This site on a Streptomycetaceae flavoprotein asks a binder to handle two kinds of chemistry at once. Its helices present leucines, alanines and aromatic rings next to charged groups, while an adjoining patch is rich in threonine and asparagine, whose side chains give up hydrogen bonds with water when covered.

Target sequence: MTGDQPVLYLLGTGAQPVLTIAAAVEQAQADGWRVCLGLTPTAARWLHPYLAGLEALTGAPVRSHYKLPGEEDVWPTADVVLLAPATFNTINRWALGLTDSFVVGYAAEALGRGIPTVALPCVNAALAAHPQYARSVETLRLAGARVVLPETNTAPGQDDTPDFGWALALHEARNALQHPAP

Starting minibinder, 91 residues: SKEAVQKAIREAVKKMTNEELAEFFLVLLALMIAARALAEQSGGETAEAFRAMRDAANYGIGFILKVYLKREFGIDDDDDDENDADLYGGD

Co-folded model of the target and the binder:
């Protein structure tokens, strides 16, 4: 199913770090991944003028919608699913099994298929304090997802804007490929 | 210097129309891909120069998208407490 090159599904949602997802794709390709890029409707709307360039970069259609019944899958089978950035809404919908979008649907199905799945949330402190968020993270972890919470930011008081953690996300995706059982 | 290149990119991008932003995005994307390939085929200071070109292209892509989003959606990177989509019922 997966040829010699491992397949990464990179699924981006509507949080500001999705703006630099092209660099994440390029870095993943340099690391040896075959990258298939999926975006939620909000992320796809934000990036609309740039979608053709992203398709050229990945060499596959950028997807933001479910395929029609009977259509062949235009993506090879995933070896790892990386959901990054993951919004508060996305984390909760995923944990609750609310697969009303393509991105959440793939993430939910990946858990059931045993495909290693990594998520890197991007959630502000006020939303993270909502009790459903901690429950959702726990639910997903019990289901085998690797929900990475970079709570220890490097040097937060140096006036630098904290990086979202694309390097951490890709590191965790490679680790998940090499150690697929939770 | 890296700071000088980034400043020049910011100044140029701020003057571009949305059509020019989309065109420049494609140029920087091609440059990013080519610079990485050339760095891998090179050594020493030459490889370092190509990696710096790749990094500059990456910076430019990010800045283009910030400018575009601010123009089209009013999304401002000065608000540290906001998840852009979540507060408006987005995904």

All structures and binding outcomes here are computed predictions, not measurements. Each mutant is made from the current lead, meaning the best design so far, and compared with it.

## Mutant 1: F73D

F73D, in binder helix 3, is predicted to weaken binding. Phe73 lies against the target's Arg45 and Trp46. Aspartate forms a salt bridge with Arg45 but gives up Trp46, and as the pose shifts, binder Leu29 and Tyr68 lose packing too. An ion pair is apparently a poor trade for the ring, so Phe73 stays.

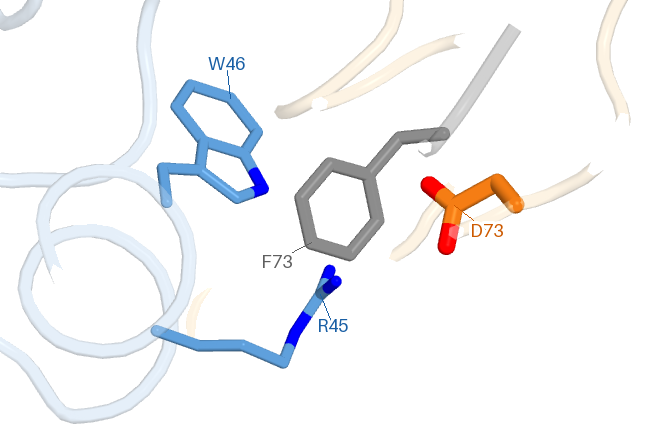
F73D, with the old side chain in gray, the new one in orange, and target Arg45 and Trp46 in blue. These views use one predicted model apiece and draw its polar contacts as dashes; some don't hold up in repeat predictions, and the text doesn't count them.

## Mutant 2: D91E

D91E, at the binder's C-terminus, leaves the prediction about level. Asp91 hydrogen-bonds to target Thr40, Thr42 and Thr90. The longer glutamate reaches target Arg93 for a salt bridge and Ser101 for a hydrogen bond, while its backbone engages Thr40 and Thr42. One polar arrangement seems as good as the other, and the change is not kept.

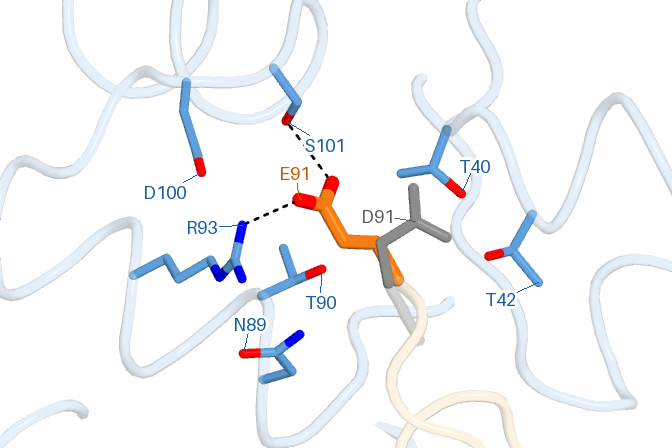
D91E among target Thr40, Thr42, Thr90, Arg93 and Ser101.

## Mutant 3: D91T

D91T also makes little predicted difference. The pose shifts, and threonine only grazes target Thr42, without the aspartate's hydrogen bonds. Those bonds may be worth little because water competes for the same groups. The starting design remains the current lead.

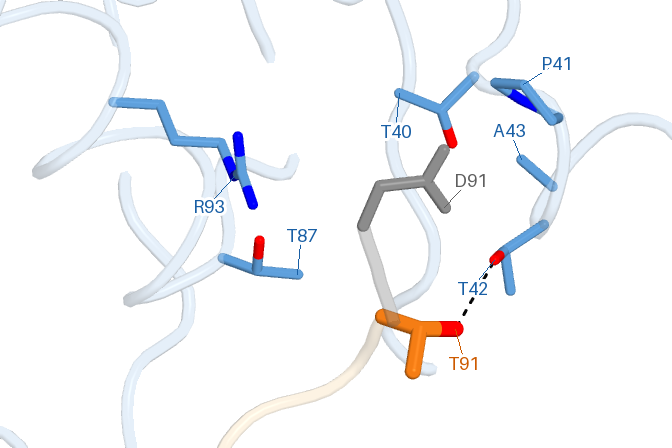
D91T near target Thr40, Thr42, Thr87 and Arg93.

## Mutant 4: F25Y

F25Y, in binder helix 2, gives a predicted gain and becomes the current lead. Both rings rest against target Tyr50, so tyrosine preserves the aromatic contact while adding a hydroxyl. The pose shifts, but no new hydrogen bond appears, and the contacts alone do not explain the gain.

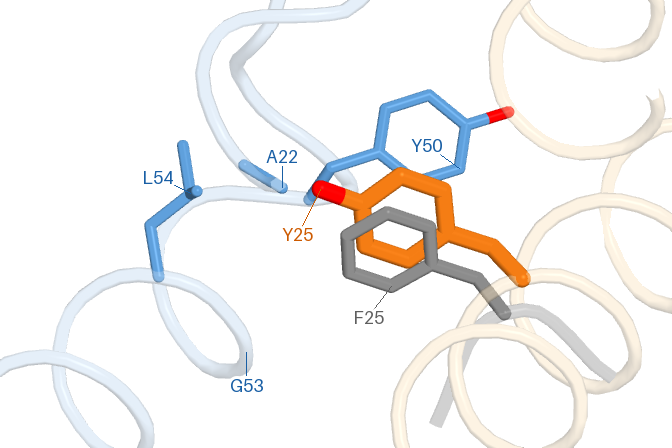
F25Y with target Ala22, Tyr50, Gly53 and Leu54.

## Mutant 5: L21W

L21W, also in helix 2, brings a large predicted loss and is dropped. Either side chain only brushes target Tyr50. The binder moves, however: its Leu29 leaves target Gly53, its Arg36 leaves target Ala30, and its Ile33 meets target Glu26. The indole may disturb how the helix sits.

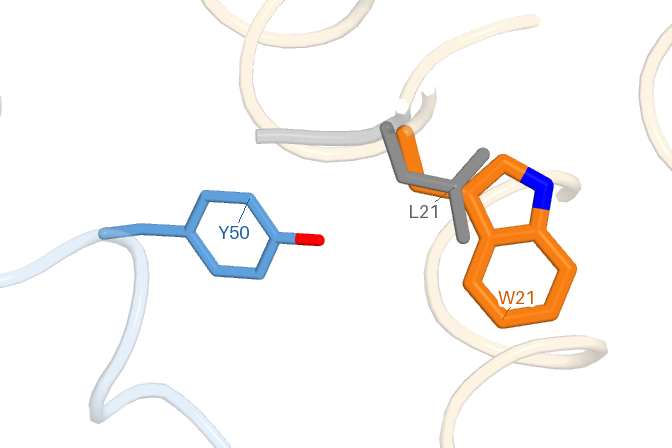
L21W beside target Tyr50.

## Mutant 6: D91T with Tyr25

D91T, now made on the lead carrying Tyr25, again comes out about even in the prediction. Threonine settles against target Ser101, replacing the aspartate's contacts with target Thr40, Thr42 and Thr90. That network looks dispensable in both backgrounds, though Asp91 is retained.

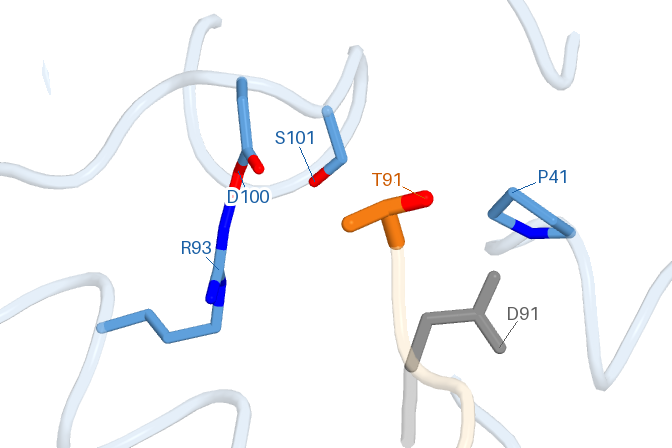
D91T near target Pro41, Arg93 and Ser101, with the old binder laid onto the new pose.

## Mutant 7: G62N

The G62N mutant, changed in helix 3, is expected to be a weaker binder. Gly62 lies just within reach of target Leu19 and Thr20. Asparagine presses against Thr20 and the pose shifts, separating binder Met32 from target Ala23 and binder Arg36 from target Gln27. New contacts from binder Arg54 and Ile75 do not make up for it. There is probably too little room for this side chain, and glycine stays.

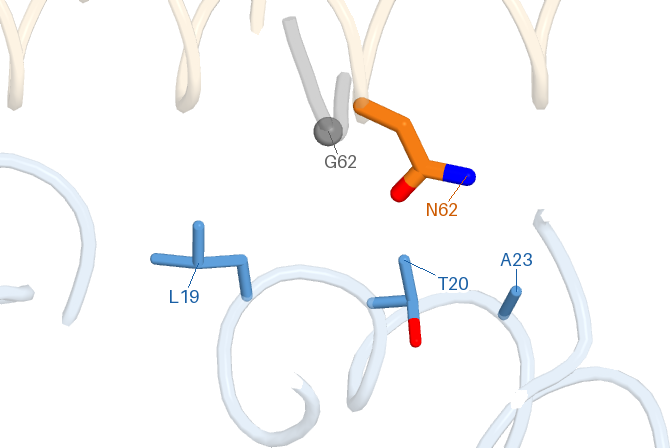
G62N facing target Leu19, Thr20 and Ala23.

## Mutant 8: D91I

With D91I, predicted binding is essentially unchanged. Isoleucine lies against target Arg93 and Ser101 instead of bonding to the target threonines. Even a hydrocarbon side chain is tolerated, which suggests that the terminal charge contributes little. The current lead stands.

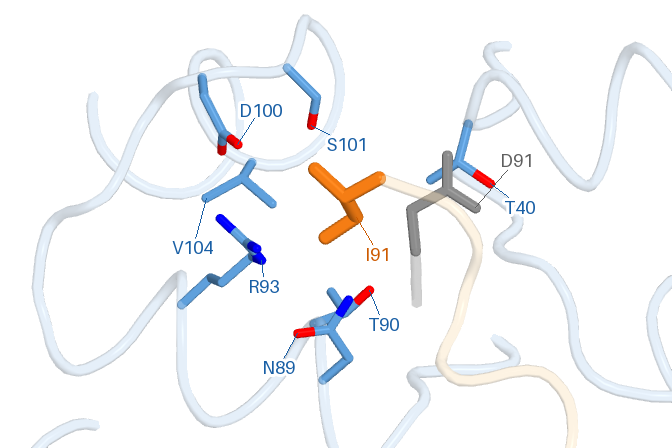
D91I with target Thr40, Thr90, Arg93 and Ser101.

## Mutant 9: E82Y

E82Y, in the binder's acidic loop, is neutral in the prediction and is not adopted. Glutamate only skims target Gln158, and tyrosine finds no steady partner, so the ring presumably has nothing to add. Binder Arg36 loses its packing against target Gln27 at no evident cost.

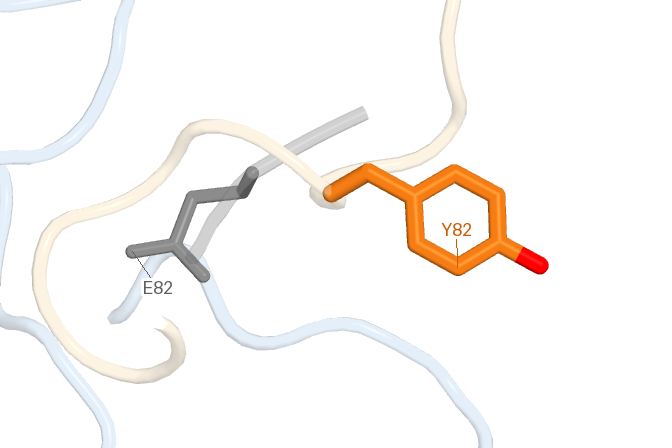
E82Y, with the old binder laid onto the new pose and no target residue close enough to draw.

## Mutant 10: L21I

L21I comes out far behind in the prediction. Like leucine, isoleucine hardly reaches target Tyr50. The only contact lost, binder Arg36 against target Gln27, also disappears harmlessly with E82Y, so the contacts do not explain this result. Since both tryptophan and beta-branched isoleucine fare badly, leucine's shape may matter to the binder's own fold. Leu21 is kept.

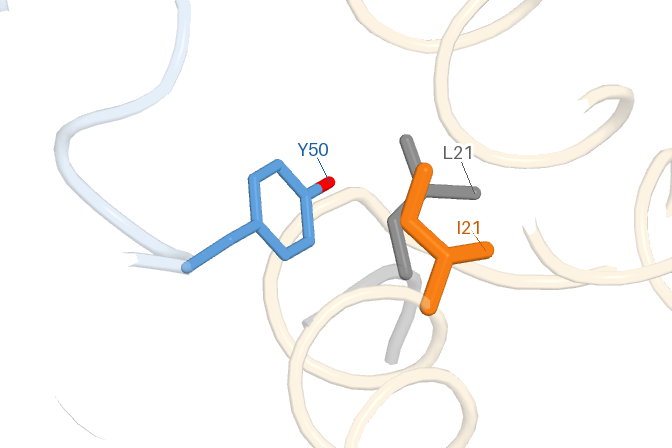
L21I beside target Tyr50.

## Mutant 11: M32H

M32H, in helix 2, is predicted to weaken binding greatly and is discarded. Met32 lies across target Ala22, Ala23 and Glu26, a shallow surface suited to a flexible, nonpolar chain. The mutant cannot be placed reliably, so its contacts are unknown, but a rigid, polar ring plausibly fits that surface poorly.

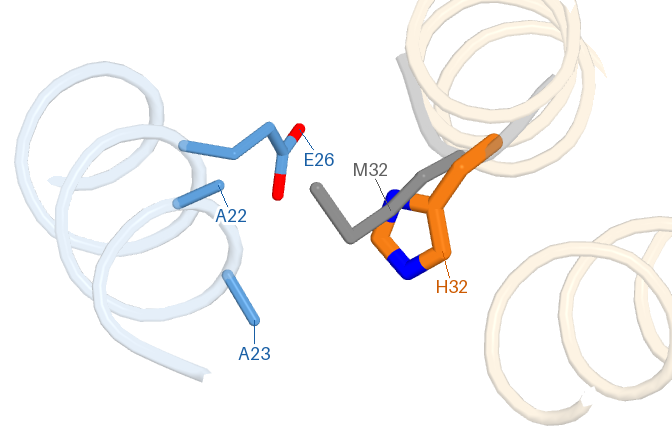
M32H with target Ala22, Ala23 and Glu26.

## Mutant 12: N58V

N58V, in helix 3, produces a large predicted gain and joins F25Y in the current lead. Asparagine contacts Pro162 in a target loop, whereas valine sits against Ala23 on a target helix. A compact hydrocarbon probably matches the alanine's methyl group well, extending the nonpolar patch near binder Met32 without the cost of burying an amide.

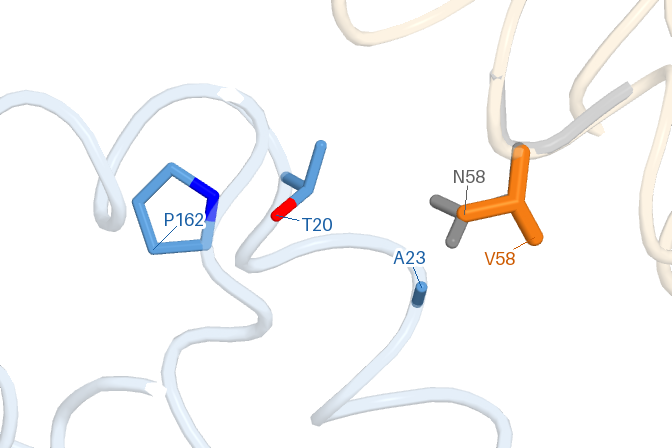
N58V with target Thr20, Ala23 and Pro162.

## Mutant 13: L29K

L29K, in helix 2, is expected to give a much weaker binder. Leu29 covers target Gly53, where the absence of a side chain lets a neighboring helix come close. With lysine, the predicted arrangement is too uncertain to read contacts from. The likely problem is a charge entering a snug, nonpolar spot, and leucine stays.

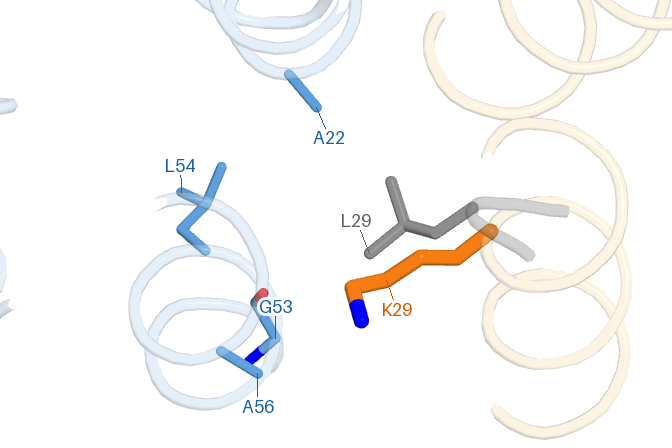
L29K near target Ala22, Gly53, Leu54 and Ala56.

## Mutant 14: I61M

I61M, in helix 3, neither helps nor hurts appreciably in the prediction. Isoleucine makes glancing contact with target Leu19, and methionine is similarly loose against target Leu19 and Ala22, so the extra reach seems to bury little. A hydrogen bond appears between the backbone of binder Gly90 and target Asn89, but the change is not carried forward.

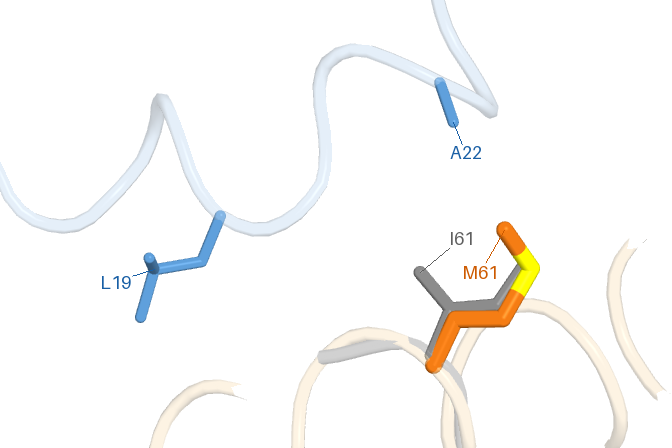
I61M with target Leu19 and Ala22.

## Mutant 15: D77F

D77F, in the loop after helix 3, is predicted to strengthen binding. Aspartate scarcely meets target Gln16, while phenylalanine nestles against target Gln16, Leu19 and Trp46. The ring probably covers nonpolar surface that a carboxylate cannot use. Binder Ala85 also gains contact with target Trp46, and binder Asp86 with target Leu127, while binder Asp91 loses a backbone hydrogen bond to target Thr40. The current lead now includes D77F.

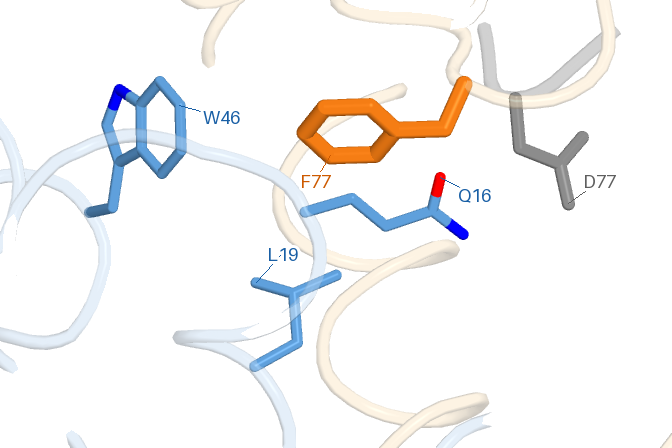
D77F with target Gln16, Leu19 and Trp46.

## Mutant 16: R36H

R36H, in helix 2, roughly ties with the current lead in the prediction. Arginine forms a salt bridge with target Glu26, hydrogen-bonds to target Gln27 and reaches target Ala30. Histidine hydrogen-bonds to Glu26 and still lies against Glu26 and Gln27. A shorter polar partner appears sufficient, though it offers no reason to replace Arg36.

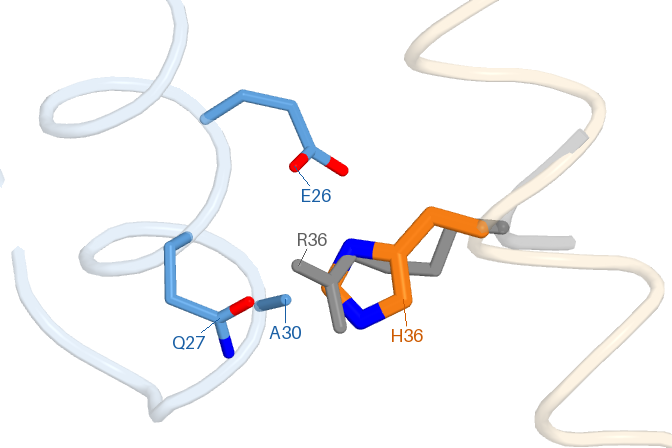
R36H facing target Glu26, Gln27 and Ala30.

## Mutant 17: A85D

A85D, in helix 4, leaves predicted binding much as it is. Alanine sits against target Gly14 and Trp46, whereas aspartate only skirts target Gly14, Ala15, Gln16 and Cys122. Binder Tyr88 picks up contact with Trp46, which may compensate. The lead keeps Ala85.

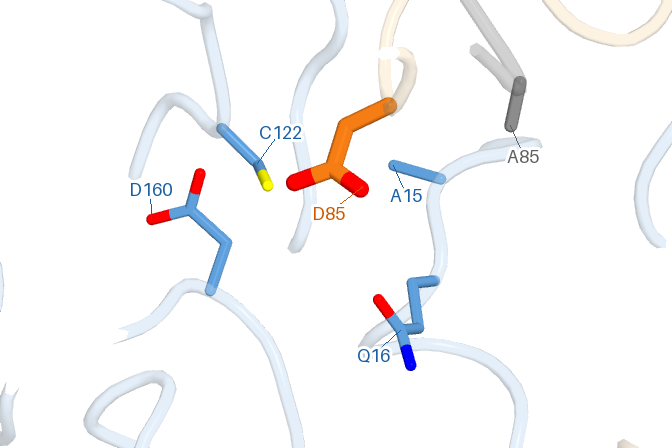
A85D near target Ala15, Gln16, Cys122 and Asp160, with the old binder laid onto the new pose.

## Mutant 18: Y25W

Y25W yields no clear predicted gain or loss. Tryptophan keeps the contact with target Tyr50 and spreads onto target Ala22, Gly53 and Leu54. Meanwhile, binder Leu29, Ile33 and Ala85 lose their contacts with target Gly53, Leu57 and Trp46, respectively. The larger ring seems to redistribute packing more than add to it, and Tyr25 stays.

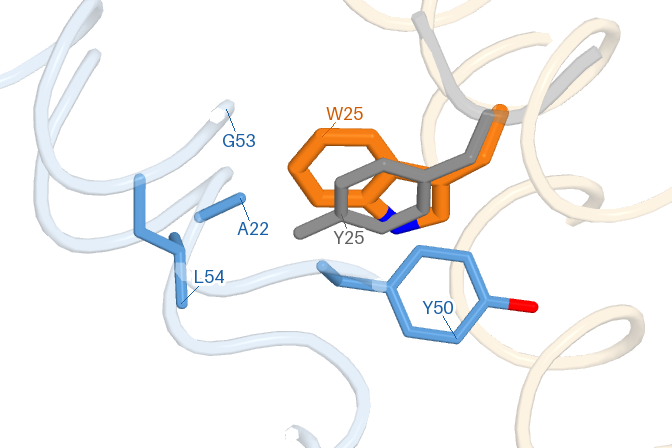
Y25W with target Ala22, Tyr50, Gly53 and Leu54.

## What this target wants

The best design overall is F25Y/N58V/D77F, which comes out far ahead of the start in the prediction and has a confidently modelled interface.

Final sequence: SKEAVQKAIREAVKKMTNEELAEFYLVLLALMIAARALAEQSGGETAEAFRAMRDAAVYGIGFILKVYLKREFGIDFDDDDENDADLYGGD

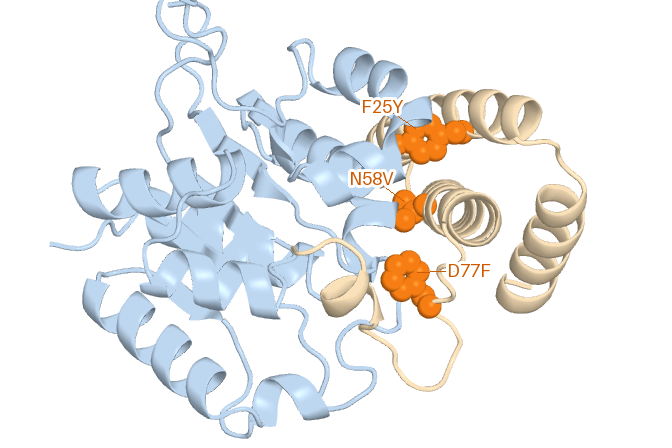
The final complex, with the target in pale blue, the binder in pale orange and the side chains changed by F25Y/N58V/D77F as orange spheres.

The predictions favor a largely nonpolar face built from binder helices 2 and 3 and the following loop. Binder Tyr25, Ile64, Leu65 and Tyr68 gather around target Tyr50, while binder Leu69, Phe73, Ile75 and Phe77 cover target Trp46. Tyrosine or tryptophan suits binder position 25, and phenylalanine is preferred to aspartate at both 73 and 77. The other residues in these clusters are supported by their contacts alone.

Opposite the target's small Ala23 and Gly53, the favored binder side chains are nonpolar and close-fitting: valine at 58, methionine at 32 and leucine at 29. The more polar alternatives at these positions all fall far behind. The predictions also argue against replacing binder Gly62 with asparagine or Leu21 with tryptophan or isoleucine, although the original residues hardly contact the target.

The polar contacts tested look more forgiving. Binder Arg36 and Arg54 pair with target Glu26, but histidine serves about as well at 36, and binder position 91 accepts acidic, polar or hydrophobic side chains. Overall, the predictions favor covering the target's nonpolar surface without crowding it, and they discourage giving up that packing for a salt bridge.